The binder covers a surface of methylated-DNA–protein-cysteine methyltransferase, a DNA repair protein from Listeria. The surface centres on a helix near the C-terminus and takes in the loops at either end, part of a neighbouring helix and a short stretch near the N-terminus. The structures and binding effects described here, however plausible, are computed predictions and have not been measured.

Target sequence: MFYGTMQEQGLVLAKTKTGVCYIGNSLDQLKSWKKRHLPKEDLQYDEARLALEKQQLLDYYQGKRQTFDFPLDLEATPFSKSVYQALQQIPYGHTTTYGEIAEKIGRKAAVRAVGRAIGANPIWIVIPCHRVIGKDGSLTGYAGGLDMKTALLALEKAQK

Starting binder, a helical miniprotein of 63 residues: SSEDVREMFREILAVIRRLRKRGEKVTPRTIRRIYQIFFFRFSSRGDLREAERELDRLIREYQ

This is the structural model for those sequences.
């Protein structure tokens, strides 16, 4: 698998032959995630292999792009995959609740487990977990921190 | 332009206000991370120095 960085955005990206498997803010966190989920993959630094994905993320930050069309490699349980697929359906500039995601995947009694899956999202921004908020409008766990979540929501509203 | 930098920092300040309203601690690291999210949309080569000066000024208020 290959990795690269978006230094000005503070992001680390990685992809397998299947597609992007990780977007986060720390190489150490990427290495820990890889050890747990893809222990047999070799991790190699190669910015050129991520050029397309980095350009789409740059376009997103610039307000020129609202959706992403590169392949993903979702290394997750069937339950977590269903959560991430439901997240991908939340439109740019919109929010939903944890309870609504649980209901959408047919698991309305599993709101806590939905929250844990969202907090473990390995592919930030592209799987838009920042668009999920509490029923009362409260911000709960976000893998990138509440500051990033708040700023991404503000960025998306400024582009509409 | 100077107006683009002003607009960017209006957005950054709005995010900071929302975080403080929720009881979140706002540190220089917090401000730098917010800046990174907005930077690319509002910046040009001519705006970089002005944006960095405004960032430094804002960060000093939170030390």

The binder's first two helices lie against the target's central helix, which presents Leu146, Asp147, Thr150, Ala151, Ala154 and Leu155. The binder's second helix also reaches target Glu8, Gln9, Leu58, Tyr61 and Gln62. Each candidate is made from, and compared with, the best design so far, called the template. Changes always refer to binder residues.

## Candidate 1: Leu19Ala

Leu19, in the binder's first helix, rests against target Leu146 and Asp147. If the binder takes on Leu19Ala, its engagement with the target is predicted to be severely impaired.

No reliable bound arrangement emerges. Alanine keeps only a methyl group where leucine has a branched hydrocarbon chain, so it probably leaves a gap beside the start of the target's central helix. The starting design remains the template.

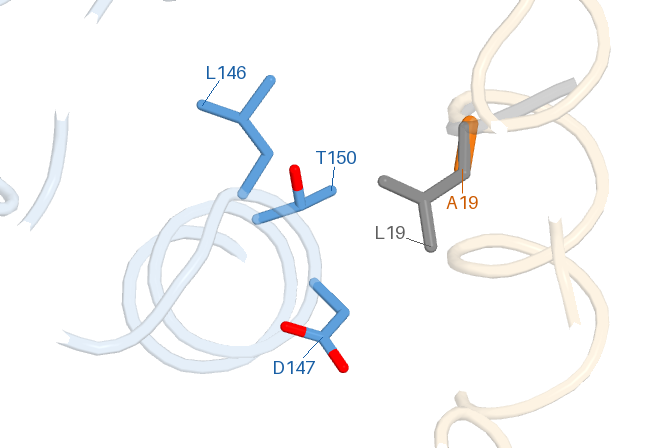
Leu19Ala laid onto the template's pose, with the old side chain in gray, the new one in orange and target Leu146, Asp147 and Thr150 in blue. Dashes in these pictures mark polar contacts in a single prediction; the discussion ignores those that don't recur across predictions.

## Candidate 2: Gln36Leu/Phe40Ile

In the binder's second helix, Gln36 lies against target Glu8 and Gln9, and Phe40 against target Leu58. The prediction for Gln36Leu/Phe40Ile is greatly reduced binding.

The candidate cannot be placed with confidence. Leucine puts a nonpolar group beside polar target residues, while isoleucine replaces a flat ring with a chain branched close to the backbone. Either could be responsible, and neither is kept.

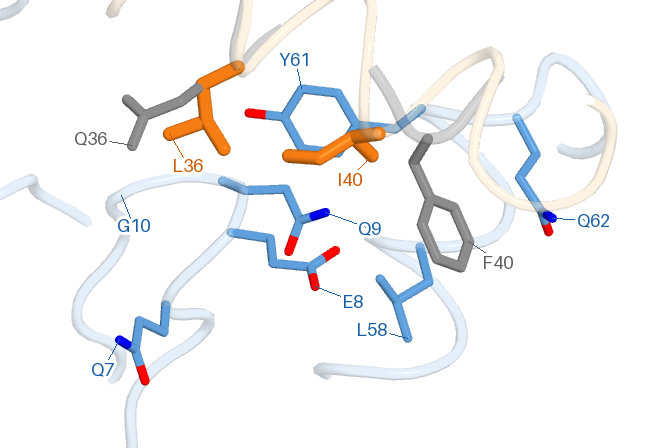
Gln36Leu/Phe40Ile laid onto the template's pose, near target Glu8, Gln9, Leu58 and Tyr61.

## Candidate 3: Phe40Met/Arg41Ser

Next to Phe40 and its contact with target Leu58, binder Arg41 extends along target Gln62 and Leu155. With Phe40Met/Arg41Ser, the binder ends up binding worse in the model.

Again the bound position is uncertain. Serine is probably too short to span the surface that arginine covers, although the methionine may share the blame. The template stands.

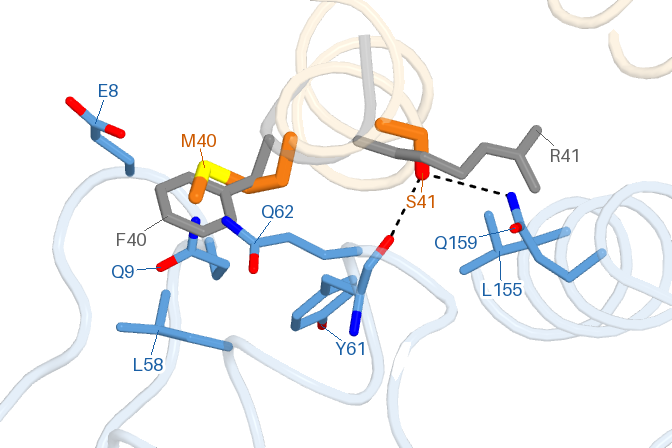
Phe40Met/Arg41Ser with target Leu58, Tyr61, Gln62 and Leu155.

## Candidate 4: Arg41Ala

This change acts on Arg41 alone, the binder residue lying across target Gln62 and Leu155. Relative to the template, Arg41Ala is expected to bind worse.

There is no dependable complex to inspect, but the loss can be assigned to this position. Arginine offers a long hydrocarbon stem as well as a charged tip, and alanine presumably cannot replace either. Arg41 stays.

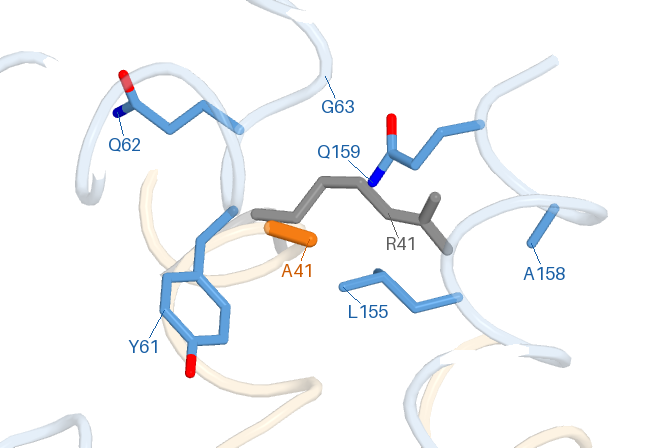
Arg41Ala with target Gln62, Gly63, Leu155 and Ala158.

## Candidate 5: Glu11Ile/Leu19Met

In the binder's first helix, Glu11 only grazes target Ala158, while Leu19 meets target Leu146 and Asp147. Glu11Ile/Leu19Met makes for a much looser binder in the prediction.

The model settles on no clear placement. Methionine is nonpolar and close to leucine in size, but it is unbranched and more flexible, so shape may matter at position 19. An effect of Glu11Ile cannot be excluded, and both changes are dropped.

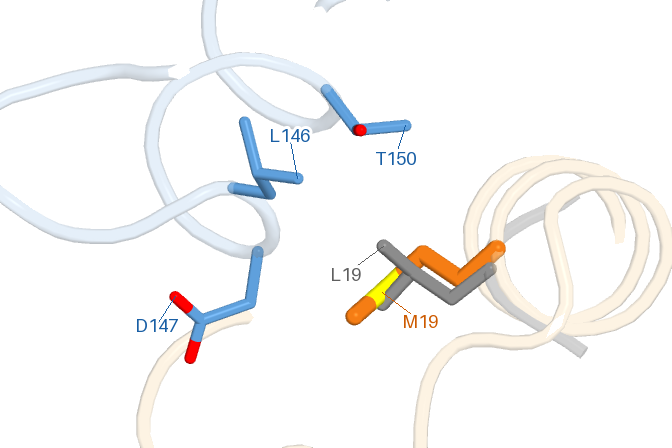
Leu19Met with target Leu146, Asp147 and Thr150.

## Candidate 6: Gln36Arg/Phe40Ala

Binder Gln36 contacts target Glu8 and Gln9, and the ring of binder Phe40 contacts target Leu58. Within the binding region, Gln36Arg/Phe40Ala is predicted to favor binding.

Arg36 only brushes target Gln7, Glu8 and Gly10. Ala40 sits against target Tyr61, and its backbone forms a hydrogen bond with target Gln62. Binder Phe39 gains a contact with target Glu8, while Arg41 loses its contact with target Leu155.

A small residue at position 40 may let the helix settle closer, which would fit the poorer candidates carrying isoleucine or methionine there. A positive charge near target Glu8 may also help, though no salt bridge appears. The credit belongs to the pair, and this candidate becomes the template.

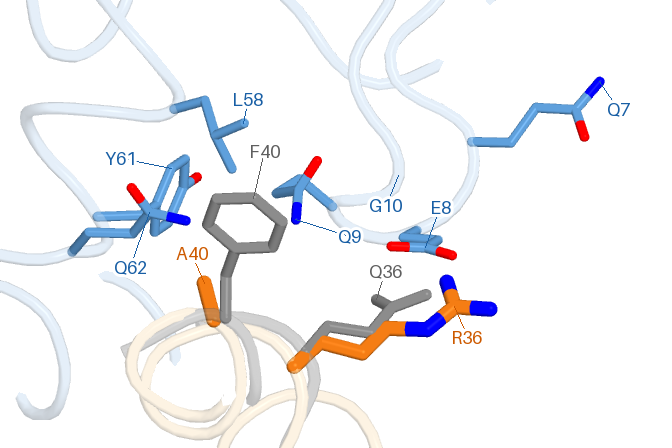
Gln36Arg/Phe40Ala with target Gln7, Glu8, Gly10, Tyr61 and Gln62.

## Candidate 7: Arg36Tyr/Phe38Tyr

Binder Arg36 is in light contact with target Gln7, Glu8 and Gly10. Phe38, also in the second helix, covers target Ala151, Ala154 and Leu155. If the binder takes on Arg36Tyr/Phe38Tyr, its computed engagement with the target is badly impaired.

No convincing complex forms in the model. The small target alanines leave room for a ring to lie against the helix, but this nonpolar patch offers little to a tyrosine hydroxyl. Losing the charge at position 36 may add to the cost. The template is unchanged.

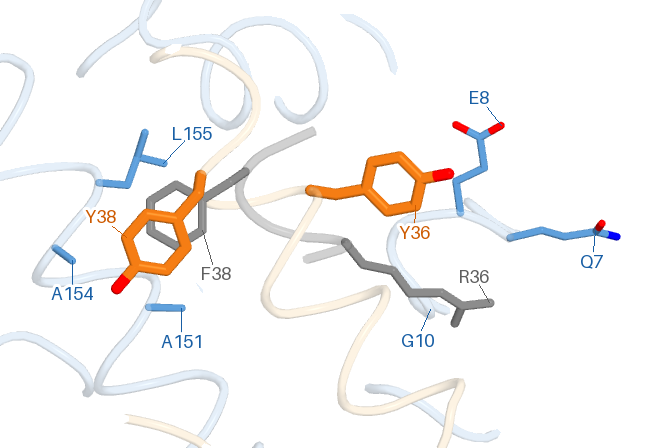
Arg36Tyr/Phe38Tyr with target Glu8, Ala151, Ala154 and Leu155.

## Candidate 8: Phe38Gln

Here the only change is to Phe38, the binder's ring over target Ala151, Ala154 and Leu155. The predicted verdict on Phe38Gln is a large reduction in binding.

The binder's position becomes indeterminate. Glutamine supplies less nonpolar surface, and its amide would probably have to shed water without finding hydrogen-bond partners among these side chains. This isolates Phe38 as an important residue, and it is retained.

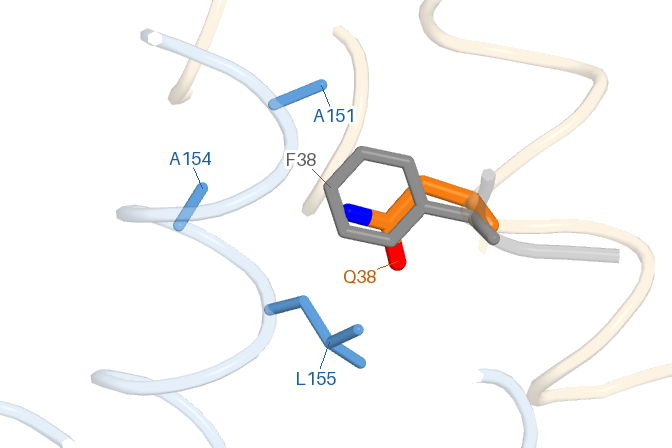
Phe38Gln with target Ala151, Ala154 and Leu155.

## Candidate 9: Val15Glu/Arg33Gln

Val15, in the binder's first helix, nestles against target Thr150 and Ala151. Arg33, in the second, forms a salt bridge with target Asp147 and a hydrogen bond to the backbone of target Gly144. With Val15Glu/Arg33Gln, the binder ends up binding far worse in the prediction.

The candidate has no well-defined bound position. Glutamine cannot form the salt bridge, and glutamate brings a charge to a largely nonpolar contact. Both are plausible causes, and the pair is discarded without separating them.

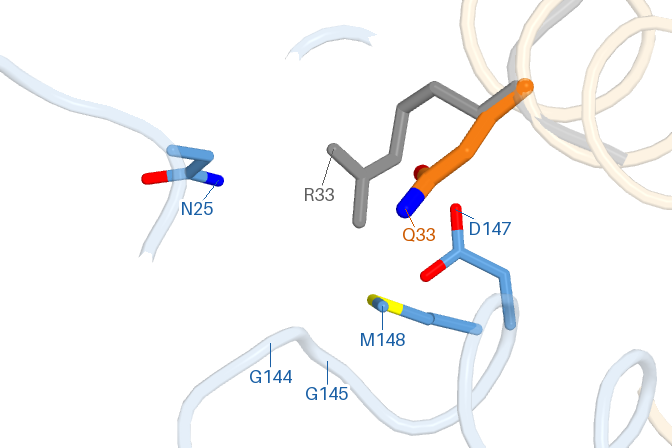
Arg33Gln laid onto the template's pose, near target Gly144, Gly145 and Asp147.

## Candidate 10: Arg49Pro

Arg49 belongs to the binder's third helix and has no lasting contact with the target. Relative to the template, Arg49Pro is predicted to bind better.

Pro49 does not engage the target either, but contacts shift elsewhere. Binder Arg41 now lies against target Gln62 and Gly63 and forms a hydrogen bond with the backbone of target Leu155. The Phe39 contact with target Glu8 and the Ala40 hydrogen bond with target Gln62 disappear.

Proline restricts the backbone and is usually tolerated best near the start of a helix, so it might subtly adjust the fold. The contacts do not establish a cause. This candidate becomes the template.

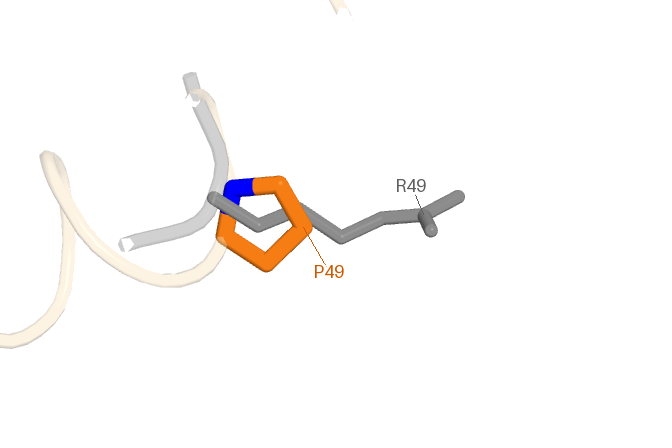
Arg49Pro, with no target residue close enough to be drawn.

## Candidate 11: Leu19Val

In the present template, binder Leu19 rests on target Asp147 and Thr150. Leu19Val makes the binder, by the model's estimate, much looser.

Val19 touches the same target residues, so the contacts alone do not explain the drop. Valine is one carbon shorter and less comfortable in a helix, and may fill the space less well. Together with the alanine and methionine candidates, this suggests that being nonpolar is not enough here. Leucine stays.

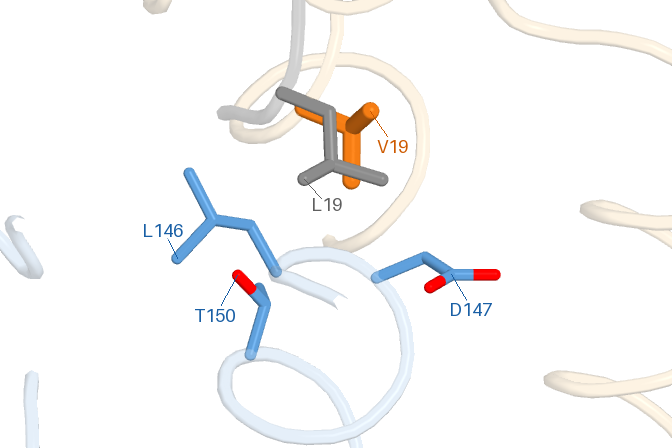
Leu19Val with target Leu146, Asp147 and Thr150.

## Candidate 12: Glu24Arg/Phe42Glu

Glu24, in the loop after the binder's first helix, leans on target Leu146. Phe42, in the second helix, lies against target Lys160. At these opposite ends of the binding region, Glu24Arg/Phe42Glu is predicted to disfavor binding strongly.

No trustworthy placement results. A glutamate near a lysine might seem attractive, but it sacrifices the ring's nonpolar surface, and Glu24Arg reverses a charge in an already arginine-rich region of the binder. The cause is unresolved, and neither change is carried forward.

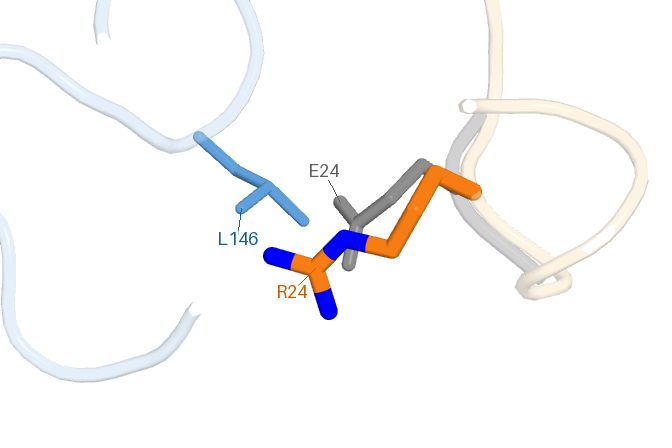
Glu24Arg with target Leu146.

## Candidate 13: Val15Asp/Leu19Gln

On successive turns of the binder's first helix, Val15 contacts target Thr150 and Ala151, and Leu19 contacts target Asp147 and Thr150. If the binder takes on Val15Asp/Leu19Gln, its engagement with the target is expected to be impaired.

The modelled interface rearranges. Asp15 keeps only a faint contact with target Thr150, while Gln19 moves to target Ser138 and Leu139 and forms a hydrogen bond with the latter's backbone. Binder Ile12 now meets target Ala154, and Ile16 meets target Asp147 and Thr150. Binder Arg18, Arg22 and Glu24 lose their respective contacts with target Thr150, Leu139 and Leu146.

The helix appears to shift so that other nonpolar residues face the target, which compensates only in part. The template stands.

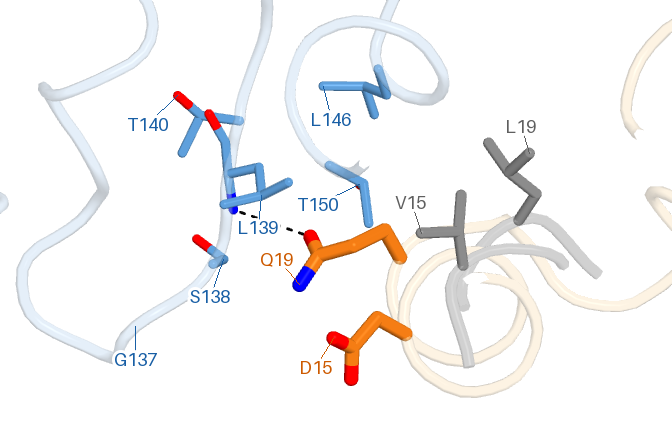
Val15Asp/Leu19Gln with the old binder laid onto the new pose, near target Ser138, Leu139, Leu146 and Thr150.

## Candidate 14: Arg36Tyr/Phe38Lys

Binder Arg36 now rests against target Glu8, and Phe38 still covers target Ala151, Ala154 and Leu155. For Arg36Tyr/Phe38Lys, the prediction is sharply reduced binding.

The model cannot locate the binder reliably. Lysine would bring a charge onto the nonpolar patch, a likely liability given the result with glutamine. Tyr36 has appeared only alongside changes to Phe38, so its own effect is unknown. Both changes are set aside.

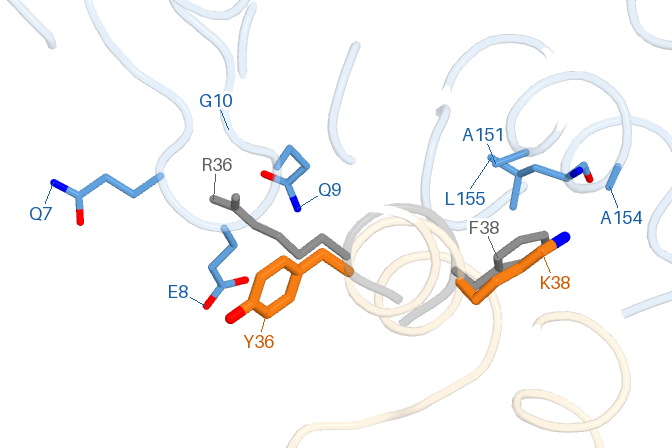
Arg36Tyr/Phe38Lys laid onto the template's pose, near target Glu8, Ala151, Ala154 and Leu155.

## Candidate 15: Arg36Lys/Ile37Val

Binder Arg36 contacts target Glu8, and its neighbour Ile37 fits among target Tyr61, Met148, Ala151 and Leu155. With Arg36Lys/Ile37Val, the binder ends up binding better in the model.

Lys36 lies along target Glu8 and Gln9. Val37 keeps target Ala151 and Leu155, gives up Tyr61 and Met148, and gains Leu152. Both changes preserve chemical character while trimming bulk, which may let the second helix seat more snugly. Neither can be credited alone, and the pair enters the template.

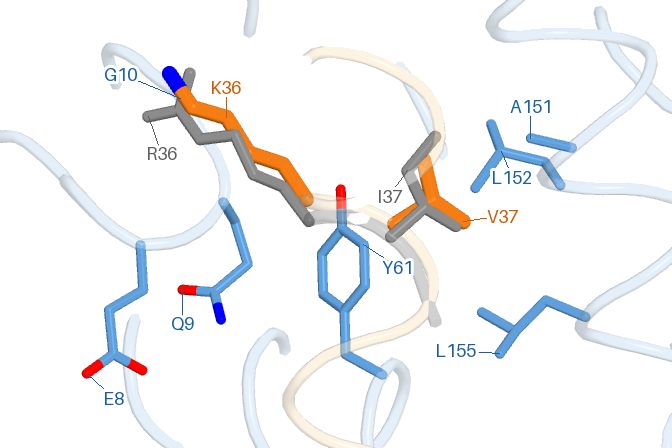
Arg36Lys/Ile37Val with target Glu8, Gln9, Ala151, Leu152 and Leu155.

## Candidate 16: Arg41Ala

Binder Arg41 now runs past target Gln62, Gly63, Leu155, Ala158 and Lys160, forming hydrogen bonds with the backbones of Leu155, Ala158 and Lys160. Relative to this template, Arg41Ala is predicted to bind worse.

Ala41 merely skims target Tyr61, Gln62 and Gln159. The end of a helix exposes backbone carbonyls that suit arginine's positively charged hydrogen-bond donors, and a methyl group can neither reach nor satisfy them. That probably explains the loss, which agrees with candidate 4. Arg41 stays.

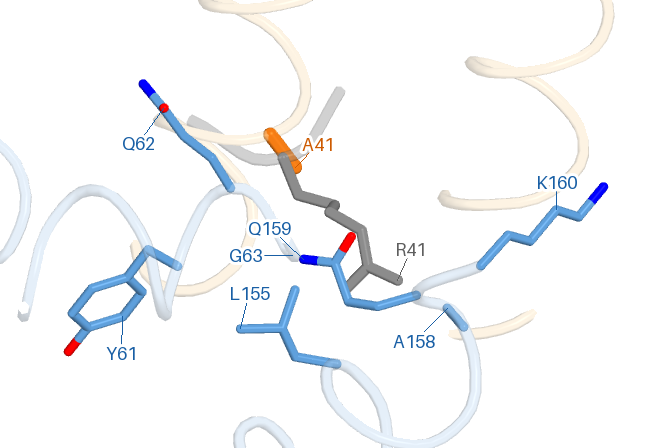
Arg41Ala with target Gln62, Gly63, Leu155, Ala158 and Lys160.

## Candidate 17: Phe9Ile/Arg10Asp

Phe9 and Arg10 are in the binder's first helix, and neither makes sustained contact with the target. Phe9Ile/Arg10Asp makes the binder a looser one in the prediction.

The new residues also stay clear of the target. However, binder Arg41 loses its contact with target Gly63 and its hydrogen bonds to the backbones of target Leu155 and Ala158. Altered packing within the binder, or aspartate's weak preference for helices, might be transmitted to the interface. The pair is not adopted.

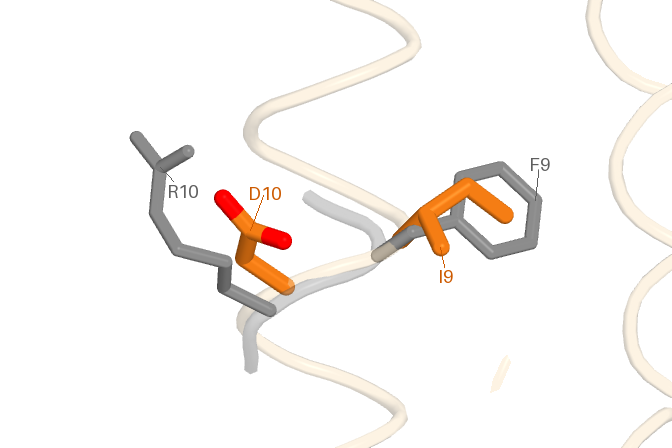
Phe9Ile/Arg10Asp, with no target residue close enough to be drawn.

## The resulting design

The best design overall is candidate 15, which differs from the start by Gln36Lys/Ile37Val/Phe40Ala/Arg49Pro. It is predicted to bind far better than the starting design, and its interface is modelled with confidence.

Final sequence: SSEDVREMFREILAVIRRLRKRGEKVTPRTIRRIYKVFFARFSSRGDLPEAERELDRLIREYQ

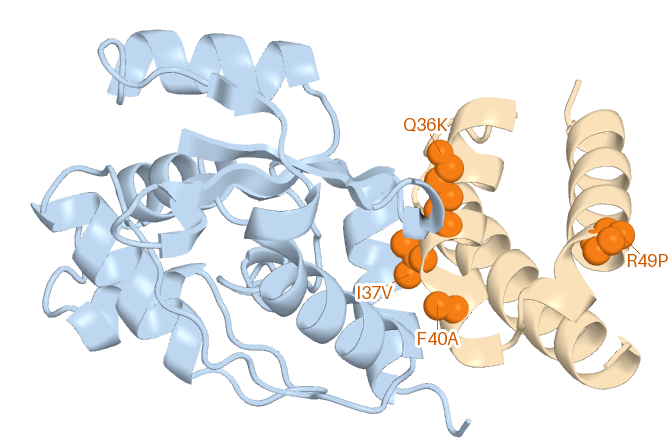
The whole final complex, with the target in pale blue, the binder in pale orange and the side chains that differ from the start as orange spheres.

## What the target asks of a binder

The predictions favor close nonpolar cover for the target's central helix. The clearest preferences are for binder Phe38 over target Ala151, Ala154 and Leu155, and binder Leu19 beside target Asp147. Binder Val15, Ile34 and Val37 complete this surface around target Thr150, Ala151, Leu152 and Leu155.

They also favor an arginine at each end of that helix. Binder Arg41 engages the backbone at the C-terminal end and is supported by single changes. Binder Arg33 pairs with target Asp147 and the backbone of Gly144, though it was changed only in combination. At the rim, binder Asp4 forms a salt bridge with target Lys160, Phe42 lies against the same lysine, and Glu24 contacts target Leu146.

On evidence from paired changes, the favored designs have a flexible, positively charged side chain at binder position 36, near target Glu8, and a small one at position 40. The predictions argue against polar or charged residues at positions 15, 19 and 38, against shortening Leu19 or Arg41, and against assuming that positions away from the interface can be changed freely.